# Tuning a nanobody against EEF1A lysine methyltransferase 4

EEF1A lysine methyltransferase 4 is an enzyme that methylates the translation elongation factor eEF1A. The target here comes from a bilaterian animal and may represent one domain of the protein. The binder is a 124-residue nanobody.

Target sequence: MNGTLEIPKDNSRYSDVAYWDARYRQEATYDWLVPYENYAFLLRKHVRQSDRILMLGCGNSPLSELMFRDGFRNVENIDYSAVVIDNMASHCDHCSQMKWHVMDATQLHFPDSSFDVVIEKATLDAMMVRERDPWNLSEATQLQVDLVLREVSRVLRDGGRFVSITFSQPHFRGPLYAKPDFRWSLETHEFGENFHYFYYLMTKGQTLRPEAVFTYRPPVVRRRSHPSRSSESEGEDFLLKISTS

Starting nanobody: EVQLLESGGGEVQPGGSLRLSCAASGFTEPVFFTSWYRQAPGKQREWVSTIIYDGGTFYAESVKGRFTISRDNAKNTLYLQMSSLRAEDTAVYYCATATDPRGPPVDVSAYTYWGQGTLVTVKP

Structure prediction before any mutation:
């Protein structure tokens, strides 16, 4: 390793595991996006200390450790990079109750309805960063995001919550989250002073209110050469590629 | 290699307008967000405005309503339209690109590449 960041030439998978593995070999921890103290008040309102929490795409962020110190002890962390999982498990060995798994977010190896809360911070941003026209995401990216969100909905218990923390605006994120198939409501909160961040809250089993999806725009999947409904076709194809379960 | 080249700076009267450009070349990496920063003599580098990958735009309170950030993806060019210029807007203006979101757009450490800057002088 030459100590400089190895960044792949413009490719379809900026979240490519080889790229992230190289990054994580050079870097211990870093707090992506915004520090915990800026949004902790929202998490304390929506997450109970007794909740079983899935941290989706944990990366090298200190978020799970900070939440652990804040009393949220039942945290399971996933990332597809074995390097970052090994590093973070080592770094946080004083938090022995936390679990660390190498896992693809599009295929979660957890039972249905097994988590009270799923949290992601900037993971979906990393998946979408190569889109030059965010109102017209590529079909492949739409299917990948839809696969992740479908898995999140599946593993959440009724009344469970998905928290998504990002700088991405509601006109972009609303159409991704506000789909009846996911069977959750959508709330939008913003925080920050000079640069506003967004905290999206989806509660499984609550009705999607018209005012909450004011900007909802369903994907245009029937007019594409790709399979018409991503959940049925892409889920089965993806499962066959993963194969294990 | 990524290069960022600012242009459009110059001298202007109070209340006047300028349009800054930042031409980007050599991209081999996705861009999460691109920003304008400025540095007045004797001051720290100050965040001005950001445009993120989804098209969302953000502004420092001191420039909100007077400055507009935009981009032309076909030309790989970022713009800052400045109007109602004031003496306190005198600074070297930099464009900066984040290919790795190491922090919020308001944190200089978030940026991977920086341009050389273009001087804006608002006459007294």
């Amino acid at each position: 390793m030459n100590g400089t960041l190895e960044i792949p030439k413009d490719n379809s998978r900026y979240s490519d595991v080889a790229y992230w593995d190289a990054r994580y070999r050079q870097e211990a921890t870093y707090d992506w996006l915004v520090p915990y103290e800026n949004y902790a008040f929202l998490l304390r309102k929506h997450v109970r200390q007794s909740d079983r929490i899935l941290m989706l795409g944990c990366g090298n962020s200190p978020l799970s450790e900070l939440m652990f110190r804040d009393g949220f002890r039942n945290v399971e962390n996933i990332d597809y990079s074995a390097v970052v999982i090994d590093n973070m498990a080592s770094h946080c060995d004083h938090c022995s109750q936390m679990k660390w798994h190498v896992m693809d977010a599009t295929q979660l190896h957890f039972p249905d309805s097994s988590f009270d809360v799923v949290i992601e911070k900037a993971t979906l941003d990393a998946m979408m960063v190569r889109e030059r026209d965010p109102w017209n995401l590529s079909e492949a990216t739409q299917l990948q995001v839809d696969l992740v969100l479908r898995e999140v909905s599946r593993v959440l218990r009724d009344g469970g919550r998905f928290v998504s923390i990002t700088f991405s605006q509601p006109h972009f994120r609303g159409p991704l989250y506000a789909k009846p198939d996911f069977r959750w409501s959508l709330e939008t909160h913003e925080f920050g002073e000079n640069f506003h961040y967004f905290y999206y809250l989806m509660t499984k089993g609550q009705t999607l209110r018209p005012e909450a999806v004011f900007t909802y725009r369903p994907p245009v999947v029937r007019r594409r050469s790709h399979p018409s409904r991503s959940s049925e076709s892409e889920g089965e194809d993806f499962l066959l590629k993963i194969s294990t379960s | 290699e990524v290069q960022l080249l600012e242009s459009g700076g110059g001298e202007v009267q109070p209340g006047g307008s300028l349009r800054l450009s930042c031409a980007a070349s050599g991209f081999t990496e996705p861009v999460f967000f691109t920003s304008w920063y400025r540095q007045a003599p004797g001051k720290q580098r100050e965040w001005v405005s950001t445009i993120i990958y989804d098209g969302g735009t953000f502004y420092a309170e001191s420039v909100k309503g007077r400055f507009t950030i935009s981009r032309d993806n076909a030309k790989n060019t970022l713009y800052l339209q400045m109007s109602s210029l004031r003496a306190e807007d005198t600074a070297v203006y930099y464009c900066a690109t984040a290919t790795d979101p190491r922090g919020p757009p308001v944190d200089v450490s978030a940026y991977t590449y920086w341009g050389q800057g273009t001087l804006v002088t608002v006459k007294p």

The site consists mostly of loops, with some helix. It offers aromatic residues (Tyr30, Trp32, Phe167, Phe195), aliphatic ones (Leu33, Val34, Met128, Val129) and charged ones (Arg23, Asp125). Numbering runs sequentially along each chain and follows no antibody scheme.

All structures and binding effects described here are computed predictions, not laboratory measurements. Each design adds one mutation to the best so far, called the incumbent.

## Design 1: Pro105Lys

Binding is evaluated for Pro105Lys, which is predicted to hurt it. In the starting nanobody, this CDR3 proline rests against target Phe195. The lysine variant has no reliable pose, so its contacts are unknown, but a flexible, charged chain may be a poor substitute for a compact ring on an aromatic surface.

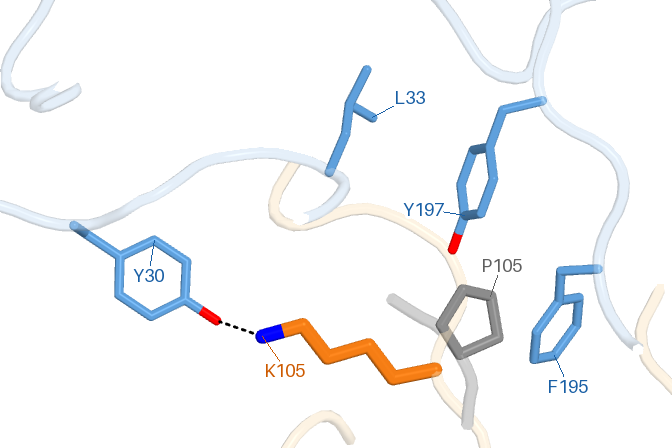
Pro105Lys, with the old side chain in gray, the new one in orange, and target Tyr30, Leu33, Phe195 and Tyr197 in blue. In every panel, a dashed line is a polar contact in that particular model; the description keeps to bonds found in a majority of the models.

## Design 2: Tyr53Arg

If Tyr53Arg is introduced, the computed verdict is much weaker binding. Tyr53, in CDR2, hydrogen-bonds to target Asp125 and lies against Met128, Val129 and Phe167. Arginine could in principle pair with the aspartate, but the variant cannot be placed with confidence. These largely nonpolar surroundings probably suit a ring better than a charge.

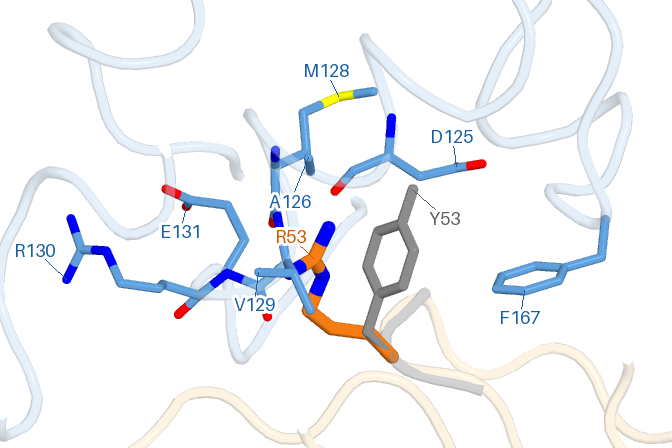
Tyr53Arg laid onto the earlier pose, near target Asp125, Met128, Val129 and Phe167.

## Design 3: Tyr53Phe

There is reason to expect that Tyr53Phe makes binding weaker. Phenylalanine keeps the ring and removes only the hydroxyl that bonds to target Asp125. No dependable pose emerges, but the comparison suggests that an aromatic ring alone is not enough.

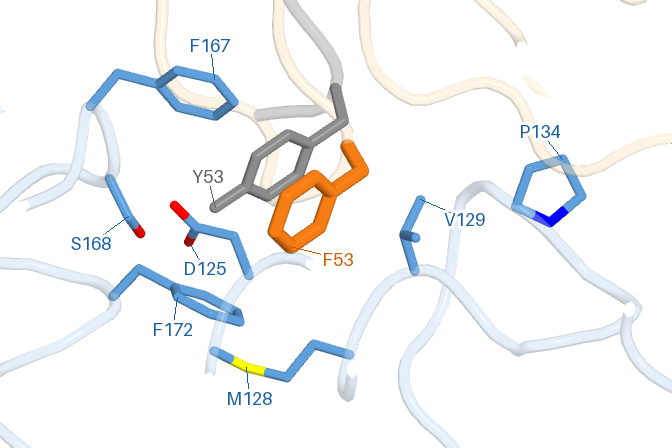
Tyr53Phe beside target Asp125, Met128, Val129 and Phe167.

## Design 4: Phe32Asn

The Phe32Asn variant looks like a worse binder than the incumbent in the prediction. Phe32, in CDR1, nestles against target Tyr14, Ala126 and Val129. The variant's placement is uncertain, though a small, polar asparagine presumably cannot cover that nonpolar patch as well. The starting nanobody remains the incumbent.

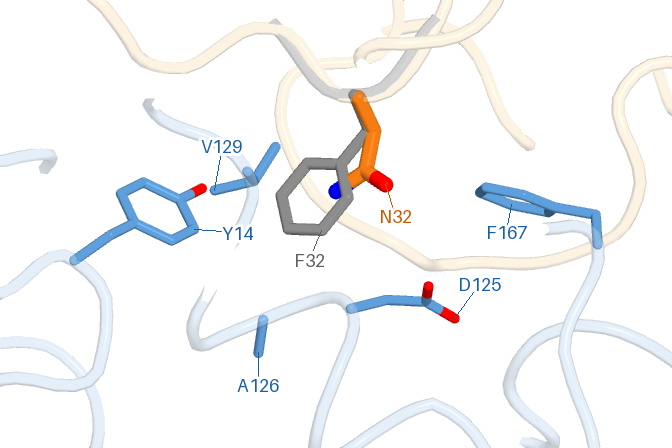
Phe32Asn overlaid on the earlier pose, with target Tyr14, Ala126 and Val129.

## Design 5: Phe58Asn

Phe58Asn is worth a look, because it greatly improves predicted binding. The CDR2 phenylalanine lies against target Gln169 and Phe195. Asparagine gives up Gln169, keeps Phe195 and adds a hydrogen bond to the backbone of target His196.

An amide is a natural partner for exposed backbone, which may explain the gain. The nanobody also shifts, and its Pro104 loses its packing against target Tyr197, so the new bond may not be the whole story. This design becomes the incumbent.

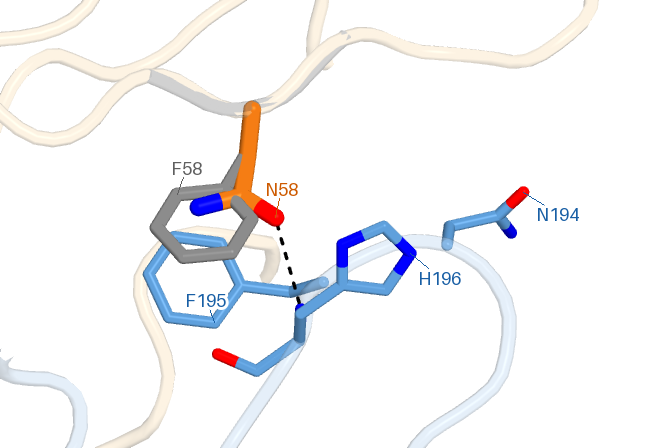
Phe58Asn, with the old binder laid onto the new pose, beside target Asn194, Phe195 and His196.

## Design 6: Pro101Leu

The outcome of Pro101Leu is a gain in modelled binding. In the incumbent, this CDR3 proline touches target Trp32 and shares a backbone-to-backbone hydrogen bond with target Leu33. Leucine preserves both and, in an adjusted pose, also reaches target Phe167. Its longer nonpolar side chain plausibly fills space between the two aromatic residues. The mutation is carried forward with Phe58Asn.

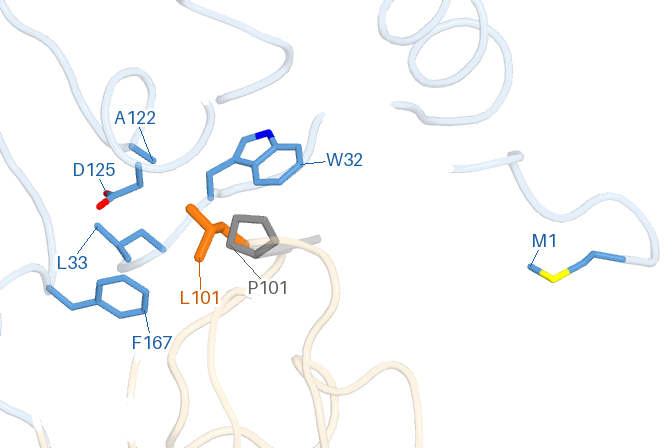
Pro101Leu among target Trp32, Leu33 and Phe167.

## Design 7: Arg102Leu

Evaluating Arg102Leu shows that it hurts predicted binding. Arg102, in CDR3, sits close to the like charge of target Arg23, leans on target Tyr30 and hydrogen-bonds to that tyrosine through its own backbone.

Leucine removes the repulsion and still touches Tyr30, but the pose moves, the hydrogen bond disappears, and binder Tyr53 parts from target Phe172. The rearrangement seems to cost more than the charge relief gains.

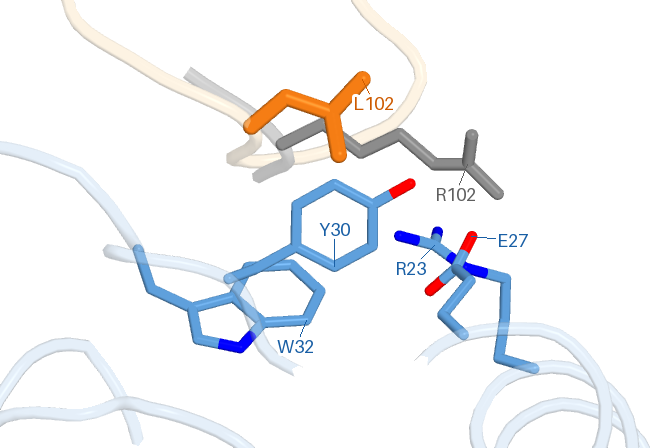
Arg102Leu with target Arg23, Glu27, Tyr30 and Trp32.

## Design 8: Tyr53Phe

If Tyr53Phe is introduced into the current incumbent, the predicted verdict is severely impaired binding. This time there are contacts to compare. The ring still meets target Asp125, Met128, Val129 and Phe167, but the pose shifts, and both the hydrogen bond to Asp125 and the contact with target Phe172 are gone. With most of the packing intact, the missing hydroxyl bond is the likeliest cause.

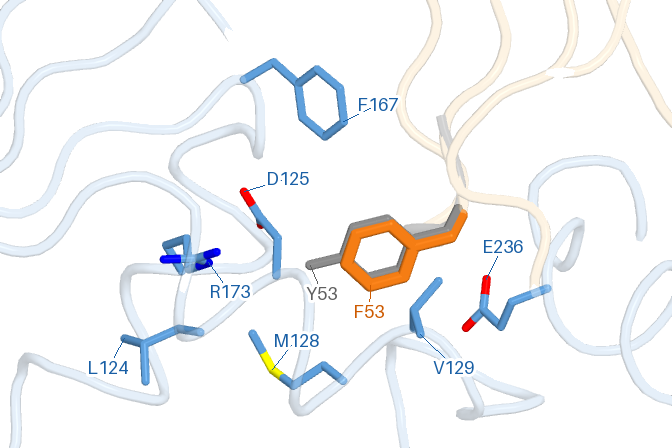
Tyr53Phe surrounded by target Asp125, Met128, Val129, Phe167 and Arg173.

## Design 9: Val31Trp

Val31Trp can be expected to make binding weaker. Val31, in CDR1, only grazes target Val129, and the much larger tryptophan does no more. The pose changes and the extra bulk earns no new packing, but the contacts do not explain the decline.

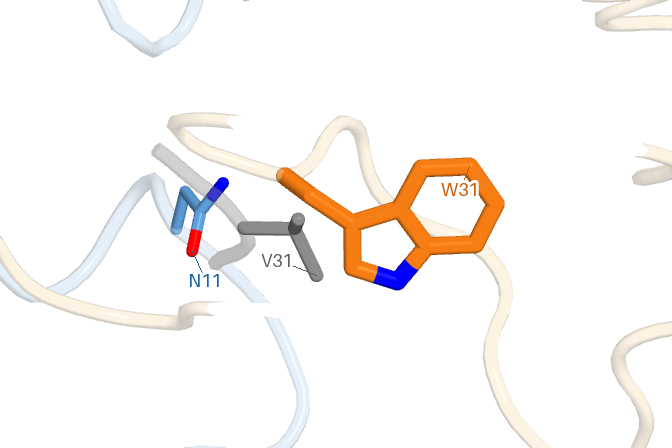
Val31Trp shown with target Asn11.

## Design 10: Gly103Pro

As modelled, the Gly103Pro variant looks like a far worse binder than the incumbent. Gly103, in CDR3, lightly brushes target Tyr30 and Leu33. Proline presses more firmly on Tyr30, yet the nanobody moves and its Phe32 loses contact with target Ala126. Glycine allows backbone shapes that proline forbids, so the loop may be forced out of a favorable conformation.

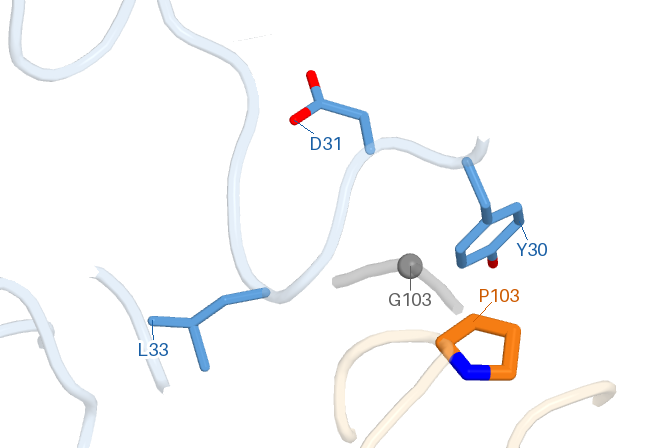
Gly103Pro next to target Tyr30, Asp31 and Leu33.

## Design 11: Gly103Thr

Gly103Thr is worth a look, because it impairs predicted binding. Threonine keeps only the faint contact with target Tyr30, and in the altered pose binder Tyr53 no longer reaches target Phe172. Threonine restricts the backbone less than proline and does less harm, which fits the idea that this position needs glycine's freedom or small size.

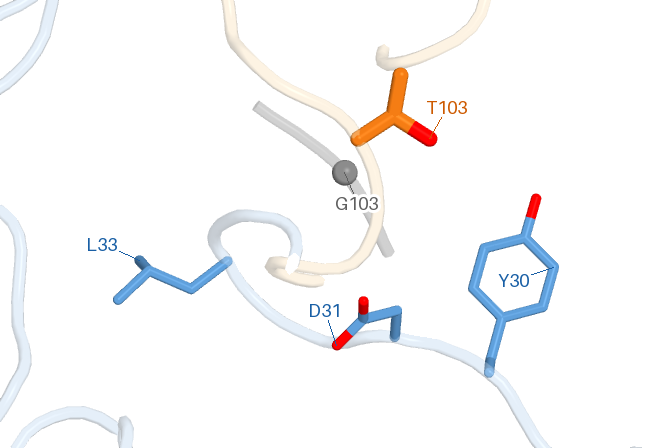
Gly103Thr next to target Tyr30, Asp31 and Leu33.

## Design 12: Pro105Arg

The outcome of Pro105Arg is a large loss of computed binding. In the incumbent, Pro105 sits against both Phe167 and Phe195 of the target. The arginine variant yields no trustworthy pose. As with lysine, the cause could be the added charge, the lost ring packing or a looser CDR3. The incumbent is still Phe58Asn + Pro101Leu.

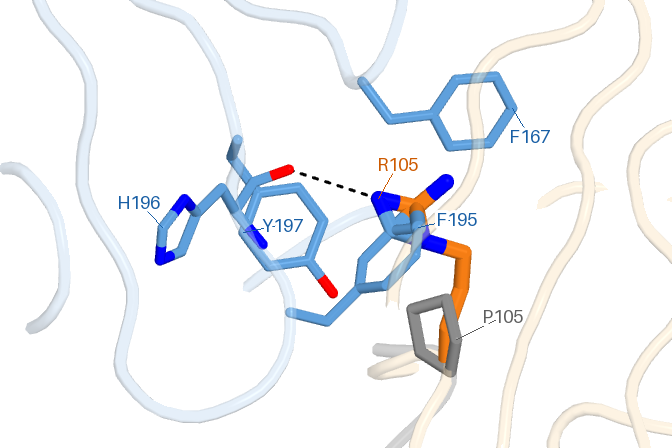
Pro105Arg near target Phe167, Phe195, His196 and Tyr197.

## Design 13: Pro104Met

Binding is evaluated for Pro104Met, which is predicted to help it. This CDR3 proline only skims target Leu33 and Tyr197, whereas methionine settles against target Val34 and Pro35. A long, flexible, nonpolar side chain appears to reach a patch that proline cannot.

The pose shifts and binder Tyr53 loses target Phe172 here too, suggesting that this contact is dispensable. Pro104Met joins the incumbent.

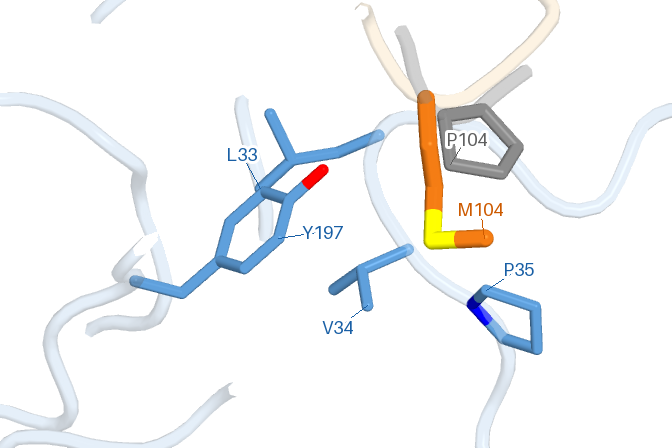
Pro104Met with target Leu33, Val34, Pro35 and Tyr197.

## Design 14: Ile52Thr

If Ile52Thr is introduced, the verdict is essentially no change in predicted binding. Ile52, in CDR2, contacts target Phe167. Threonine keeps that contact and adds target Phe195, while the pose moves and binder Tyr53 loses a hydrogen bond it makes to target Arg173 in the incumbent. The gain and loss may cancel, and isoleucine stays.

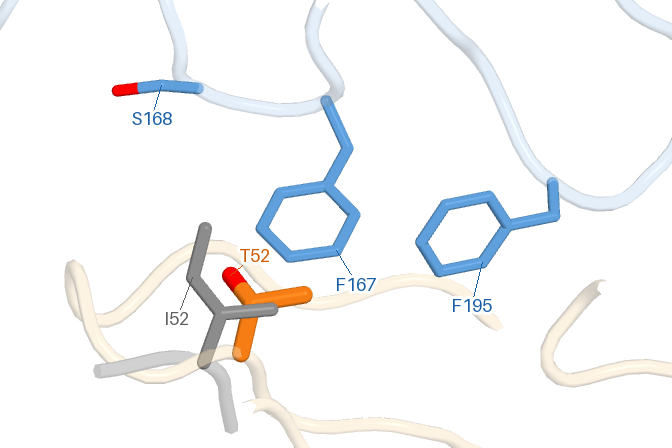
Ile52Thr beside target Phe167, Ser168 and Phe195.

## Design 15: Thr99Pro

There is reason to expect that Thr99Pro makes binding much weaker. Thr99, in CDR3, has no consistent target contact in the incumbent, and the variant has no convincing pose, so contacts offer no explanation. Proline removes a backbone NH and constrains the chain, which might distort the neighboring stretch of CDR3 that does meet the target.

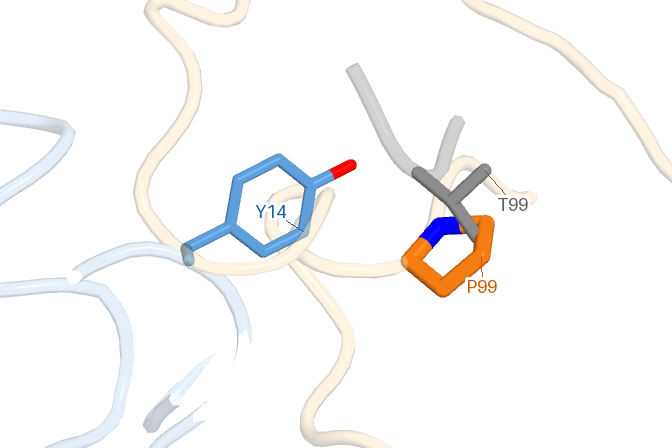
Thr99Pro superimposed on the earlier pose, with target Tyr14.

## Design 16: Val31Ile

The Val31Ile variant looks like neither a better nor a worse binder than the incumbent in the prediction. Although the pose shifts, isoleucine makes the same glancing contact with target Val129 as valine. One extra carbon seems to add nothing here, and valine is retained.

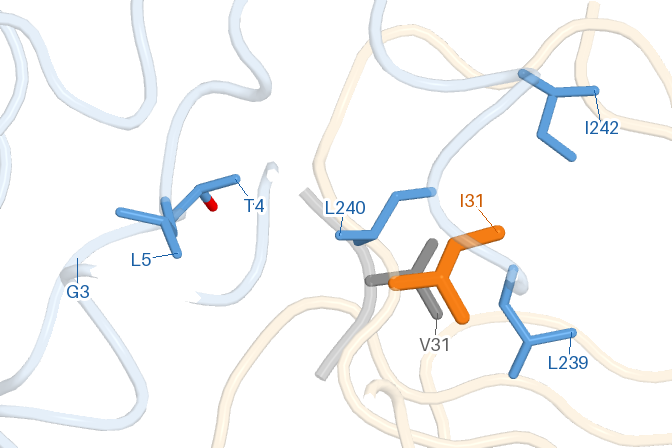
Val31Ile shown with target Thr4, Leu5, Leu239, Leu240 and Ile242.

## The best design

The best of the series is Phe58Asn + Pro101Leu + Pro104Met. It is predicted to bind far better than the starting nanobody, and its interface is modelled with confidence.

Final nanobody: EVQLLESGGGEVQPGGSLRLSCAASGFTEPVFFTSWYRQAPGKQREWVSTIIYDGGTNYAESVKGRFTISRDNAKNTLYLQMSSLRAEDTAVYYCATATDLRGMPVDVSAYTYWGQGTLVTVKP

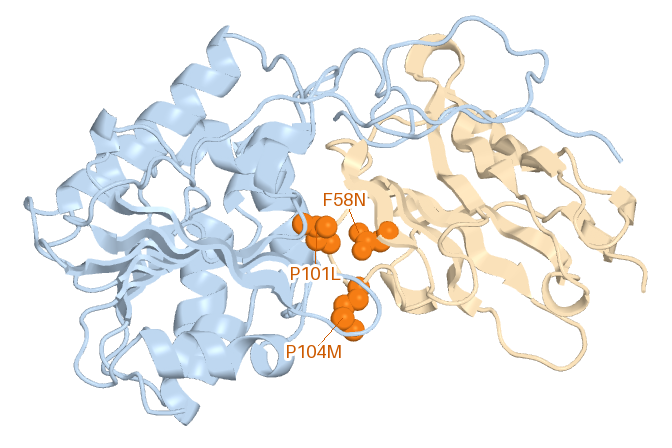
The final complex, with the target in pale blue, the nanobody in pale orange and the side chains that differ from the start as orange spheres.

## What this target wants from a binder

In CDR1 and CDR2, the predictions favor aromatic side chains around target Val129. Binder Phe32 covers nonpolar surface, while Tyr53 combines ring packing with a hydrogen bond to target Asp125. At binder position 58 they prefer asparagine, which can touch target Phe195 while bonding to the backbone of His196.

In CDR3, they favor nonpolar side chains with reach: Leu101 against target Trp32, Leu33 and Phe167, and Met104 against target Val34 and Pro35. They also favor keeping binder Thr99, Arg102, Gly103 and Pro105. Binder Asp100 forms a salt bridge with target Arg23, and framework Trp47 rests on target Asn194 and Phe195, though neither position is varied here.

The changes to avoid, by these predictions, are removing the ring at binder position 32 or the hydroxyl at 53, and placing a positive charge at 105, leucine at 102, tryptophan at 31, proline at 99, or proline or threonine at 103. Modest swaps at 31 and 52 are tolerated but bring no expected gain.